A nanobody against a Bacillales NADPH-dependent FMN reductase

A glycine, with no side chain to cover its backbone, lies on a strand between the helices of this site on an NADPH-dependent FMN reductase from Bacillales. All structures and binding effects here are computed estimates that only experiments could confirm.

Target sequence: MVSFKRQIAAADGVLIITPEYNWSVPGVLKNALDWLSRVDKVLINKPVMTAGVSGGMMGTIRAQLHLRQILQSPGLSANVLPPAGNEVLINFASQKFDESGQLIDTATIDLLDQVIEQFVQWIHTHRER

Starting nanobody sequence: EVQLVESGGGLVQAGGSLRLSCAASGSITSITSTRWYRQAPGKQRELVASIRFTGTIEYVDSVKGRFTISRDNAENTLYLQMNSLKPEDTAVYYCWDLDLGISIKEYWGQGTQVTVSS

A model of the two together, with the target as the first chain:
């Protein structure tokens, strides 16, 4: 866990990819964020991008809304890439990944490429201070 | 930890050519995005060319048709072939690499000077 905090502290940005369990983030992701909010609070002002993958139509939108709220809390206070034009909601996952787990859907790949480019610009203007 | 080292800069006549190299050392564990930037004296650093993680290549308009970005995965080296050089291309050129591993980390080289004489 100390090594994980050190990797986050040294990072220029963080990508959080979440499934949606019971309309929210997984309990394990919540626990990890709680740990990151204690003692050495490595996410404060850290550039963060959210994304999600689901088998259903909604692409984890509810989980990502909760995640954005969590990341705004005082112990986390991340610089999250704003959602307008930057939402990564990968739906119908069985159609978009091959049997090895590799992303094959070209529209999704192009979306990721665009949002990651916006995230790089976000990193350059919002470096952790 | 990745370390980036640029080479290939120098003094060249207008109309000439240079090939910049950026050698990456260390372990890159995931998809990367790579770029060349430049900064002329008294000016802001500007993007020159990029290879996105999808393989998409883009150039700033002022270098299109003259500059070619490429990557040699076997040698872990990024290149910028610069042809038909102009005095306006005079700058310090920096390579940049984005590691999309467990966390996102960007790396900058220290820069190589390119000077184009008229």
């Amino acid at each position: 866990m100390v090594s994980f905090k050190r990797q986050i502290a040294a990072a220029d940005g963080v990508l959080i990819i979440t499934p949606e369990y019971n309309w929210s983030v997984p309990g394990v992701l919540k626990n990890a964020l709680d740990w990151l909010s204690r003692v050495d609070k490595v996410l404060i002002n850290k550039p963060v991008m959210t994304a999600g993958v689901s088998g259903g139509m909604m692409g984890t939108i509810r989980a990502q809304l909760h995640l954005r709220q969590i990341l705004q809390s005082p112990g986390l206070s991340a610089n999250v890439l704003p959602p307008a034009g930057n939402e990564v909601l990968i739906n119908f996952a069985s159609q978009k990944f091959d049997e090895s787990g590799q992303l094959i859907d070209t529209a999704t790949i192009d979306l990721l490429d665009q949002v990651i480019e916006q995230f790089v610009q976000w990193i350059h203007t919002h470096r952790e201070r | 930890e990745v370390q980036l080292v640029e080479s290939g800069g120098g003094l060249v006549q207008a109309g000439g050519s240079l090939r910049l190299s950026c050698a990456a050392s260390g372990s890159i564990t995931s998809i990367t995005s790579t770029r060349w930037y430049r900064q002329a004296p008294g000016k802001q650093r500007e993007l020159v060319a990029s290879i996105r993680f999808t393989g998409t290549i883009e150039y700033v308009d002022s270098v299109k048709g003259r500059f070619t970005i490429s990557r040699d995965n076997a040698e872990n080296t990024l290149y910028l072939q610069m042809n038909s050089l102009k005095p306006e291309d005079t700058a310090v050129y920096y390579c940049w690499d984005l590691d999309l591993g467990i966390s996102i980390k960007e790396y900058w080289g220290q820069g190589t000077q390119v000077t184009v004489s008229s």

Numbering runs sequentially along each chain, not by an antibody scheme. The glycine is target Gly13, which joins Asp12 in backbone hydrogen bonds with nanobody Ile104 in CDR3. Nanobody Arg35, Arg52 and Glu106 form salt bridges with target Glu117, Asp113 and Arg127, respectively. Every mutation is in the nanobody, and each variant is compared with the working design, the best so far.

K105R, in CDR3, leaves the prediction essentially unchanged. Lysine hydrogen-bonds to the backbone of target Ala10 and forms a salt bridge with Asp12. Arginine keeps the hydrogen bond and packs on Ala10 and Ala11 but loses the bridge, in what may be an even trade. Lys105 stays.

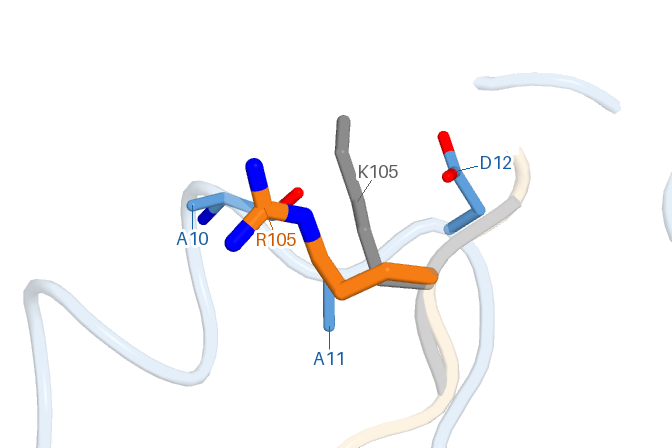
K105R beside target Ala10, Ala11 and Asp12, with the old side chain gray, the new one orange and target residues blue. Only one of the repeated predictions is pictured each time, with dashes for its possible hydrogen bonds; the text follows the consensus of the predictions, so the two can differ.

S103I+I104V, both in CDR3, gives a predicted gain. Where serine only grazed the target, Ile103 packs on its Gln7, Ile8 and Ala11. Val104 keeps the backbone bonds and adds contact with target Val14, while nanobody Ile102 gains backbone pairing with target Leu15. Both new side chains are beta-branched and suit an extended strand, though their contributions cannot be separated here. The pair enters the working design.

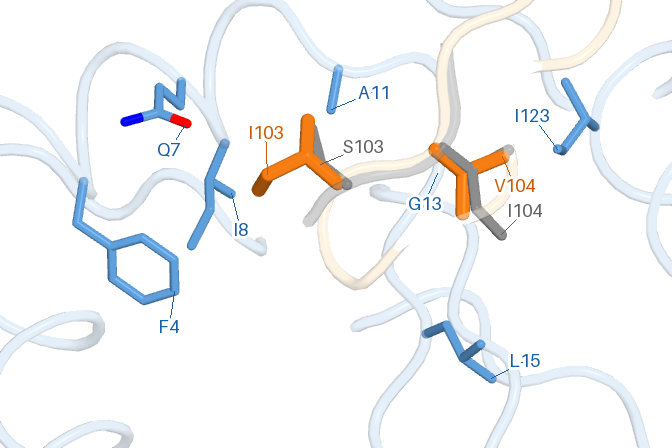
S103I+I104V with target Gln7, Ile8, Ala11, Gly13 and Leu15.

V104H comes out far behind in the prediction. Valine sat against target Gly13, Val14 and Phe119, whereas the histidine variant cannot be placed reliably. A bulky, polar ring probably fits poorly in this nonpolar space.

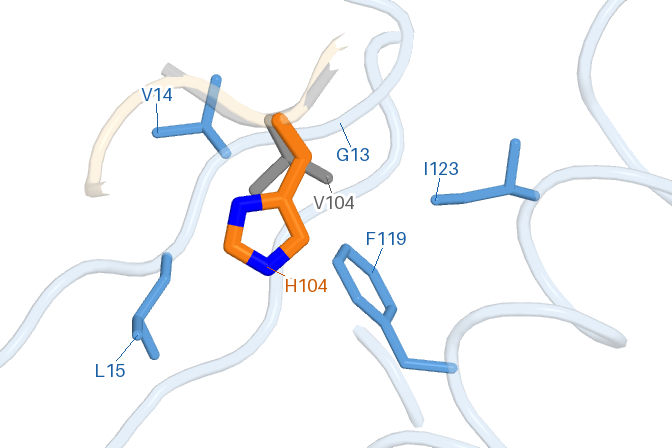
V104H with target Gly13, Val14, Leu15 and Phe119.

R35H+K105H, in CDR1 and CDR3, brings a predicted loss. His35 hardly reaches target Glu117, arginine's former partner. His105 rests on target Ala10 and Ala11 without lysine's hydrogen bond or its bridge to Asp12. Histidine is shorter and mostly uncharged, so either mutation could be responsible.

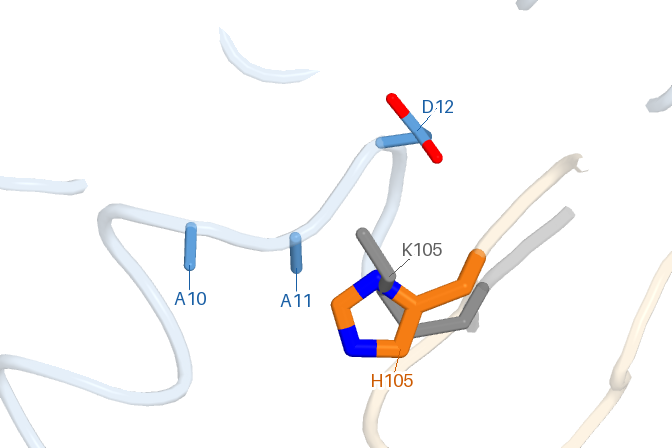
K105H with target Ala10, Ala11 and Asp12.

With L98F, in CDR3, the design comes out ahead in the prediction. Leucine only brushed target Ile116 and Val120, while phenylalanine packs on Val120 and Ile123. Nanobody Leu100 also settles against target Leu15 and Phe119. The larger ring appears to fill out a hydrophobic cluster along the helix, and Phe98 is carried forward.

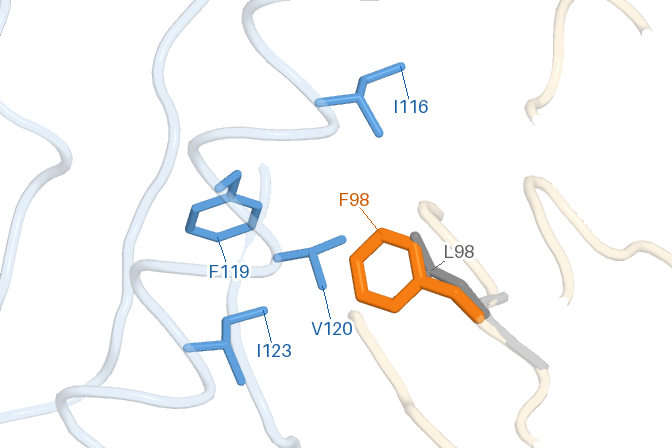
L98F with target Ile116, Phe119, Val120 and Ile123.

T32Y, in CDR1, is a predicted loss. Threonine made little contact with target Ile116; tyrosine packs on it and hydrogen-bonds to Asp113. However, nanobody Phe53 loses its contact with Ile116, and Leu100 its contact with target Phe119. The ring may gain its place at its neighbors' expense.

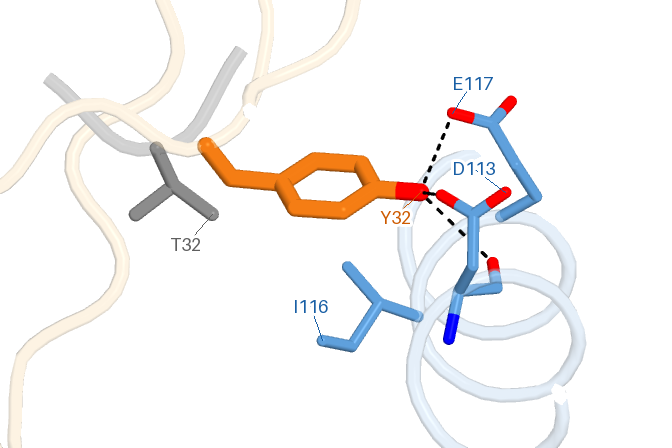
T32Y with target Asp113, Ile116 and Glu117.

R35K falls behind in the prediction. Lysine keeps the salt bridge to target Glu117, although nanobody Leu100 loses touch with target Phe119. The contacts offer no clear explanation, but charge alone does not seem to replace arginine's reach and broad, flat tip.

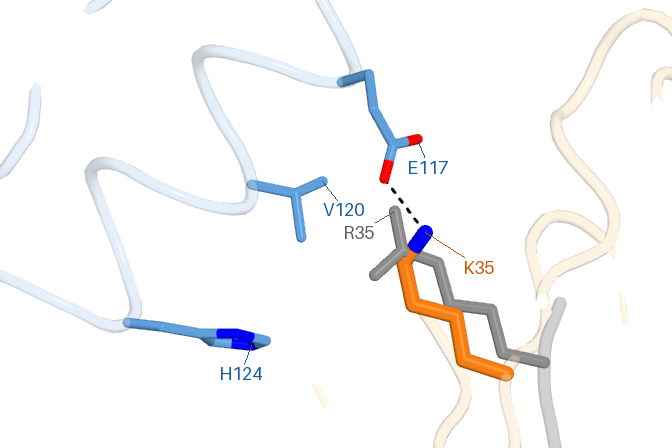
R35K with target Glu117, Val120 and His124.

R35L+L100I produces a large predicted loss. No trustworthy binding arrangement emerges. Leucine at 35 cannot form a salt bridge with target Glu117, and isoleucine reshapes a CDR3 side chain that lay against target Leu15, Ile116 and Phe119. How the damage divides between them is unknown.

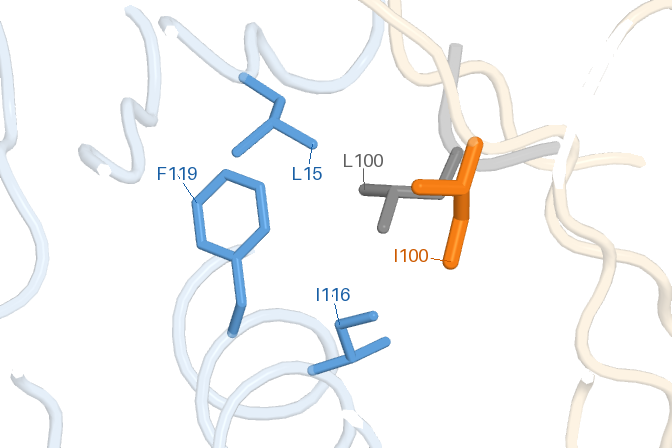
L100I with target Leu15, Ile116 and Phe119.

For R52I, in CDR2, the result is a predicted loss. Arginine packed on target Asp113 and Glu117 and formed a salt bridge with Asp113; isoleucine keeps only the packing on Asp113. Nanobody Glu58 now lies near that aspartate too, suggesting repulsion with no positive charge at 52 to offset it.

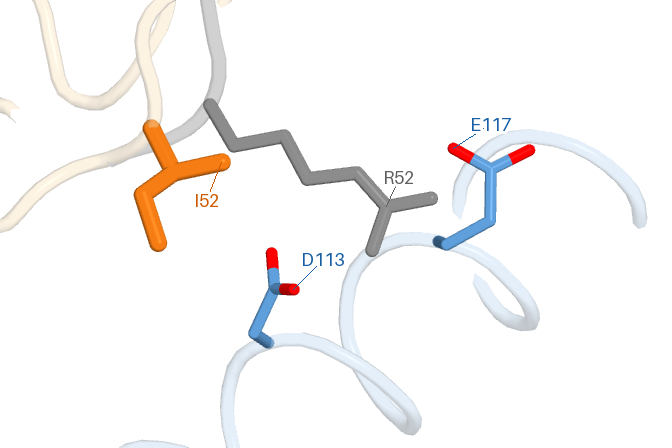
R52I with target Asp113 and Glu117.

R52K comes out level in the prediction. Lysine reproduces the packing on both target acids and the bridge to Asp113, so either long, positive side chain seems to serve here. The working design retains Arg52.

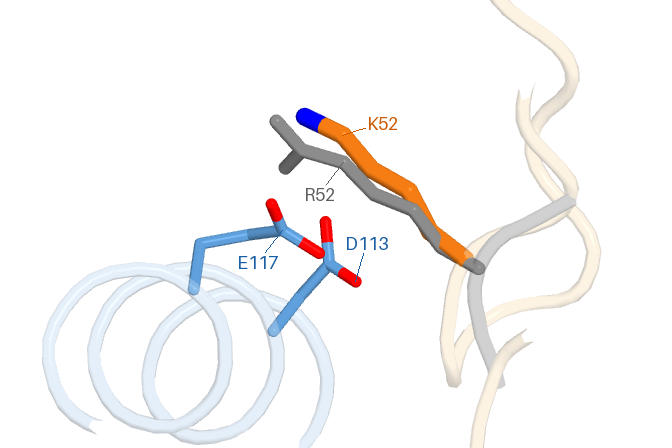
R52K with target Asp113 and Glu117.

E106D, in CDR3, causes a large predicted loss. Aspartate keeps the bridge to target Arg127 and the backbone hydrogen bond to Asp12, and remains near Asp12's like charge. It loses the packing on Asp12 and the hydrogen bond to target His124. Glutamate's extra methylene probably lets it reach His124 and Arg127 together.

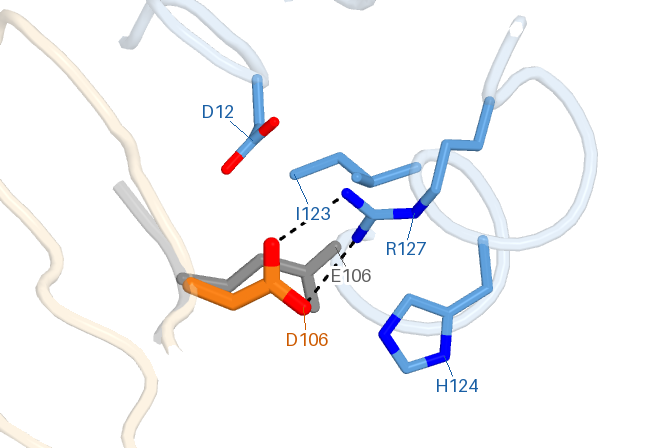
E106D with target Asp12, His124 and Arg127.

F98Y puts the design far behind in the prediction. The ring leaves target Val120 and Ile123 for Ile116. Nanobody Leu100 loses target Leu15 and Phe119, and nanobody Val104 loses target Val14. The added hydroxyl is probably hard to accommodate among nonpolar residues, displacing the ring and loosening the cluster.

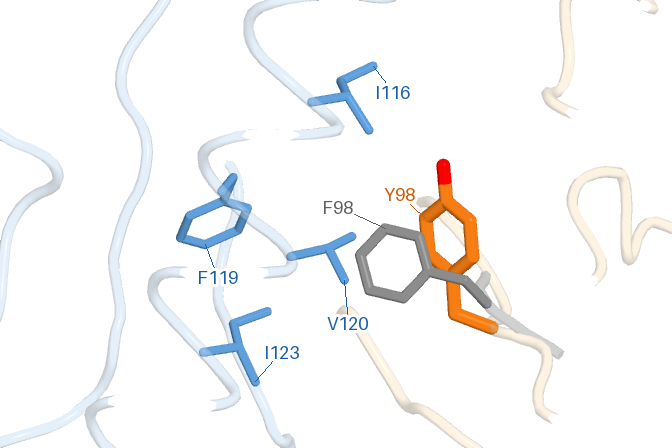
F98Y with target Ile116, Phe119, Val120 and Ile123.

A predicted loss follows R52P. Proline makes no lasting contact where arginine engaged target Asp113 and Glu117, and nanobody Phe53 also loses Asp113. As with isoleucine, the missing charge is a likely cause, and proline may additionally distort CDR2.

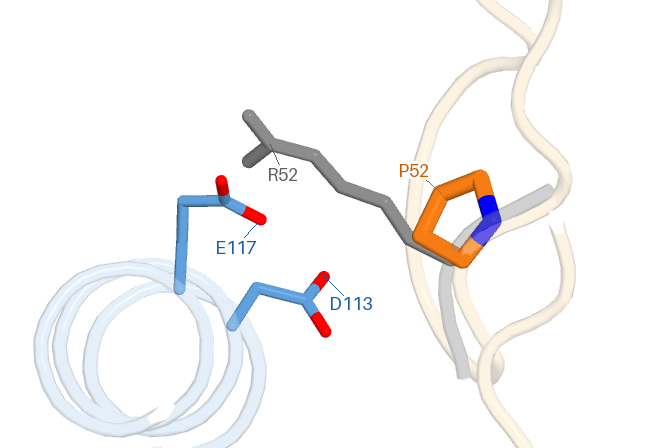
R52P with target Asp113 and Glu117.

V104A+E106H comes out far behind in the prediction. Ala104 keeps the backbone pairing but no longer reaches target Val14 or Phe119. His106 hydrogen-bonds to target Asp12 but gives up His124 and the bridge to Arg127. Nonpolar packing and a charge pair disappear together, so neither can be singled out.

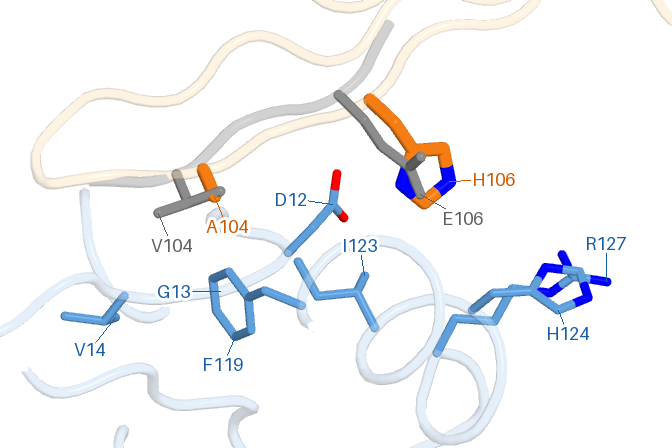
V104A+E106H with target Asp12, Val14, Phe119, His124 and Arg127.

K105R, made again in the current working design, yields a predicted gain. Lysine by now holds only its hydrogen bond to the backbone of target Ala10. Arginine exchanges that for packing on Ala11 and a salt bridge with Asp12. The intervening CDR3 mutations may have changed what this position can reach, which would explain why the same swap made no difference earlier. Arg105 is kept.

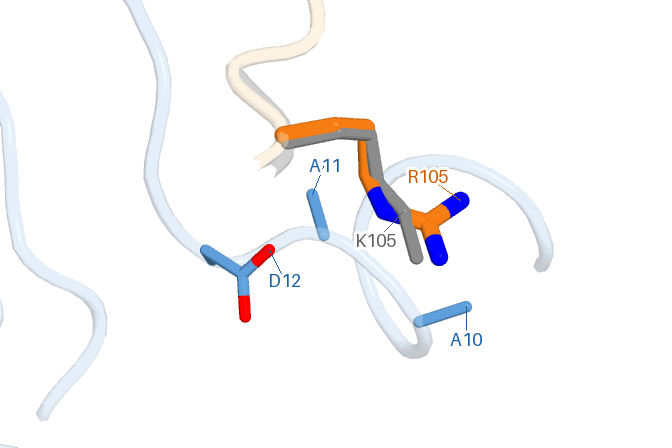
K105R with target Ala10, Ala11 and Asp12.

I103T results in a large predicted loss. Threonine still packs on target Gln7 and Ile8 and picks up Ala11, but loses Phe4. Nanobody Leu100 also comes away from target Leu15 and Phe119. Since threonine is beta-branched too, isoleucine's size and nonpolar surface seem to matter beyond its strand preference.

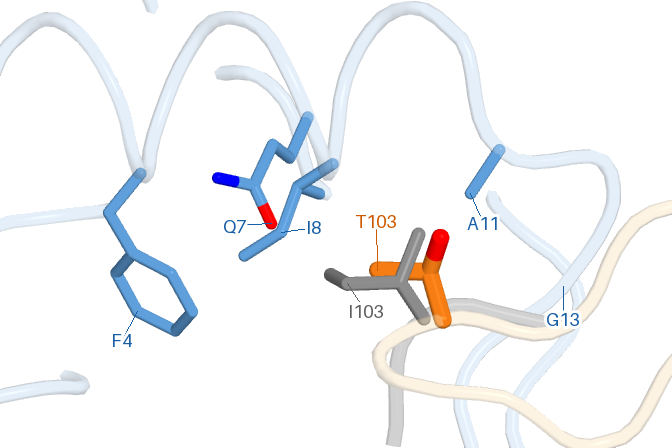
I103T with target Phe4, Gln7, Ile8 and Ala11.

The best design overall carries L98F+S103I+I104V+K105R, all in CDR3. It comes out far ahead of the start in the prediction, with a confidently modelled interface.

Final nanobody sequence: EVQLVESGGGLVQAGGSLRLSCAASGSITSITSTRWYRQAPGKQRELVASIRFTGTIEYVDSVKGRFTISRDNAENTLYLQMNSLKPEDTAVYYCWDFDLGIIVREYWGQGTQVTVSS

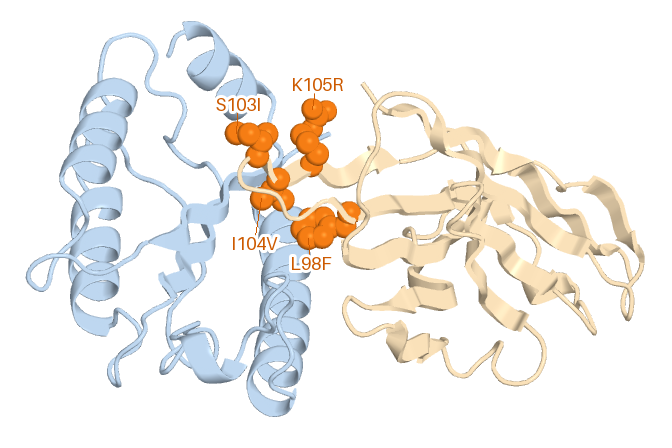
The whole final complex, with the target pale blue, the nanobody pale orange and side chains that differ from the start as orange spheres.

The predictions favor a CDR3 that pairs its backbone with target Asp12, Gly13 and Leu15 and surrounds that pairing with well-fitted nonpolar side chains. That means isoleucine at nanobody position 103 against target Phe4, Gln7 and Ile8, valine at 104 against Val14 and Phe119, and phenylalanine at 98 against Val120 and Ile123, with Leu100 alongside. Around this core they favor long, charged side chains: arginine at 35 for target Glu117, arginine or lysine at 52 for Asp113, glutamate at 106 for His124 and Arg127, and, in the final loop, arginine at 105 for Asp12. They weigh against polar groups at 98, 103 and 104, tyrosine at 32, an uncharged residue at 52, and shorter side chains at 35 or 106, even when the charge is preserved.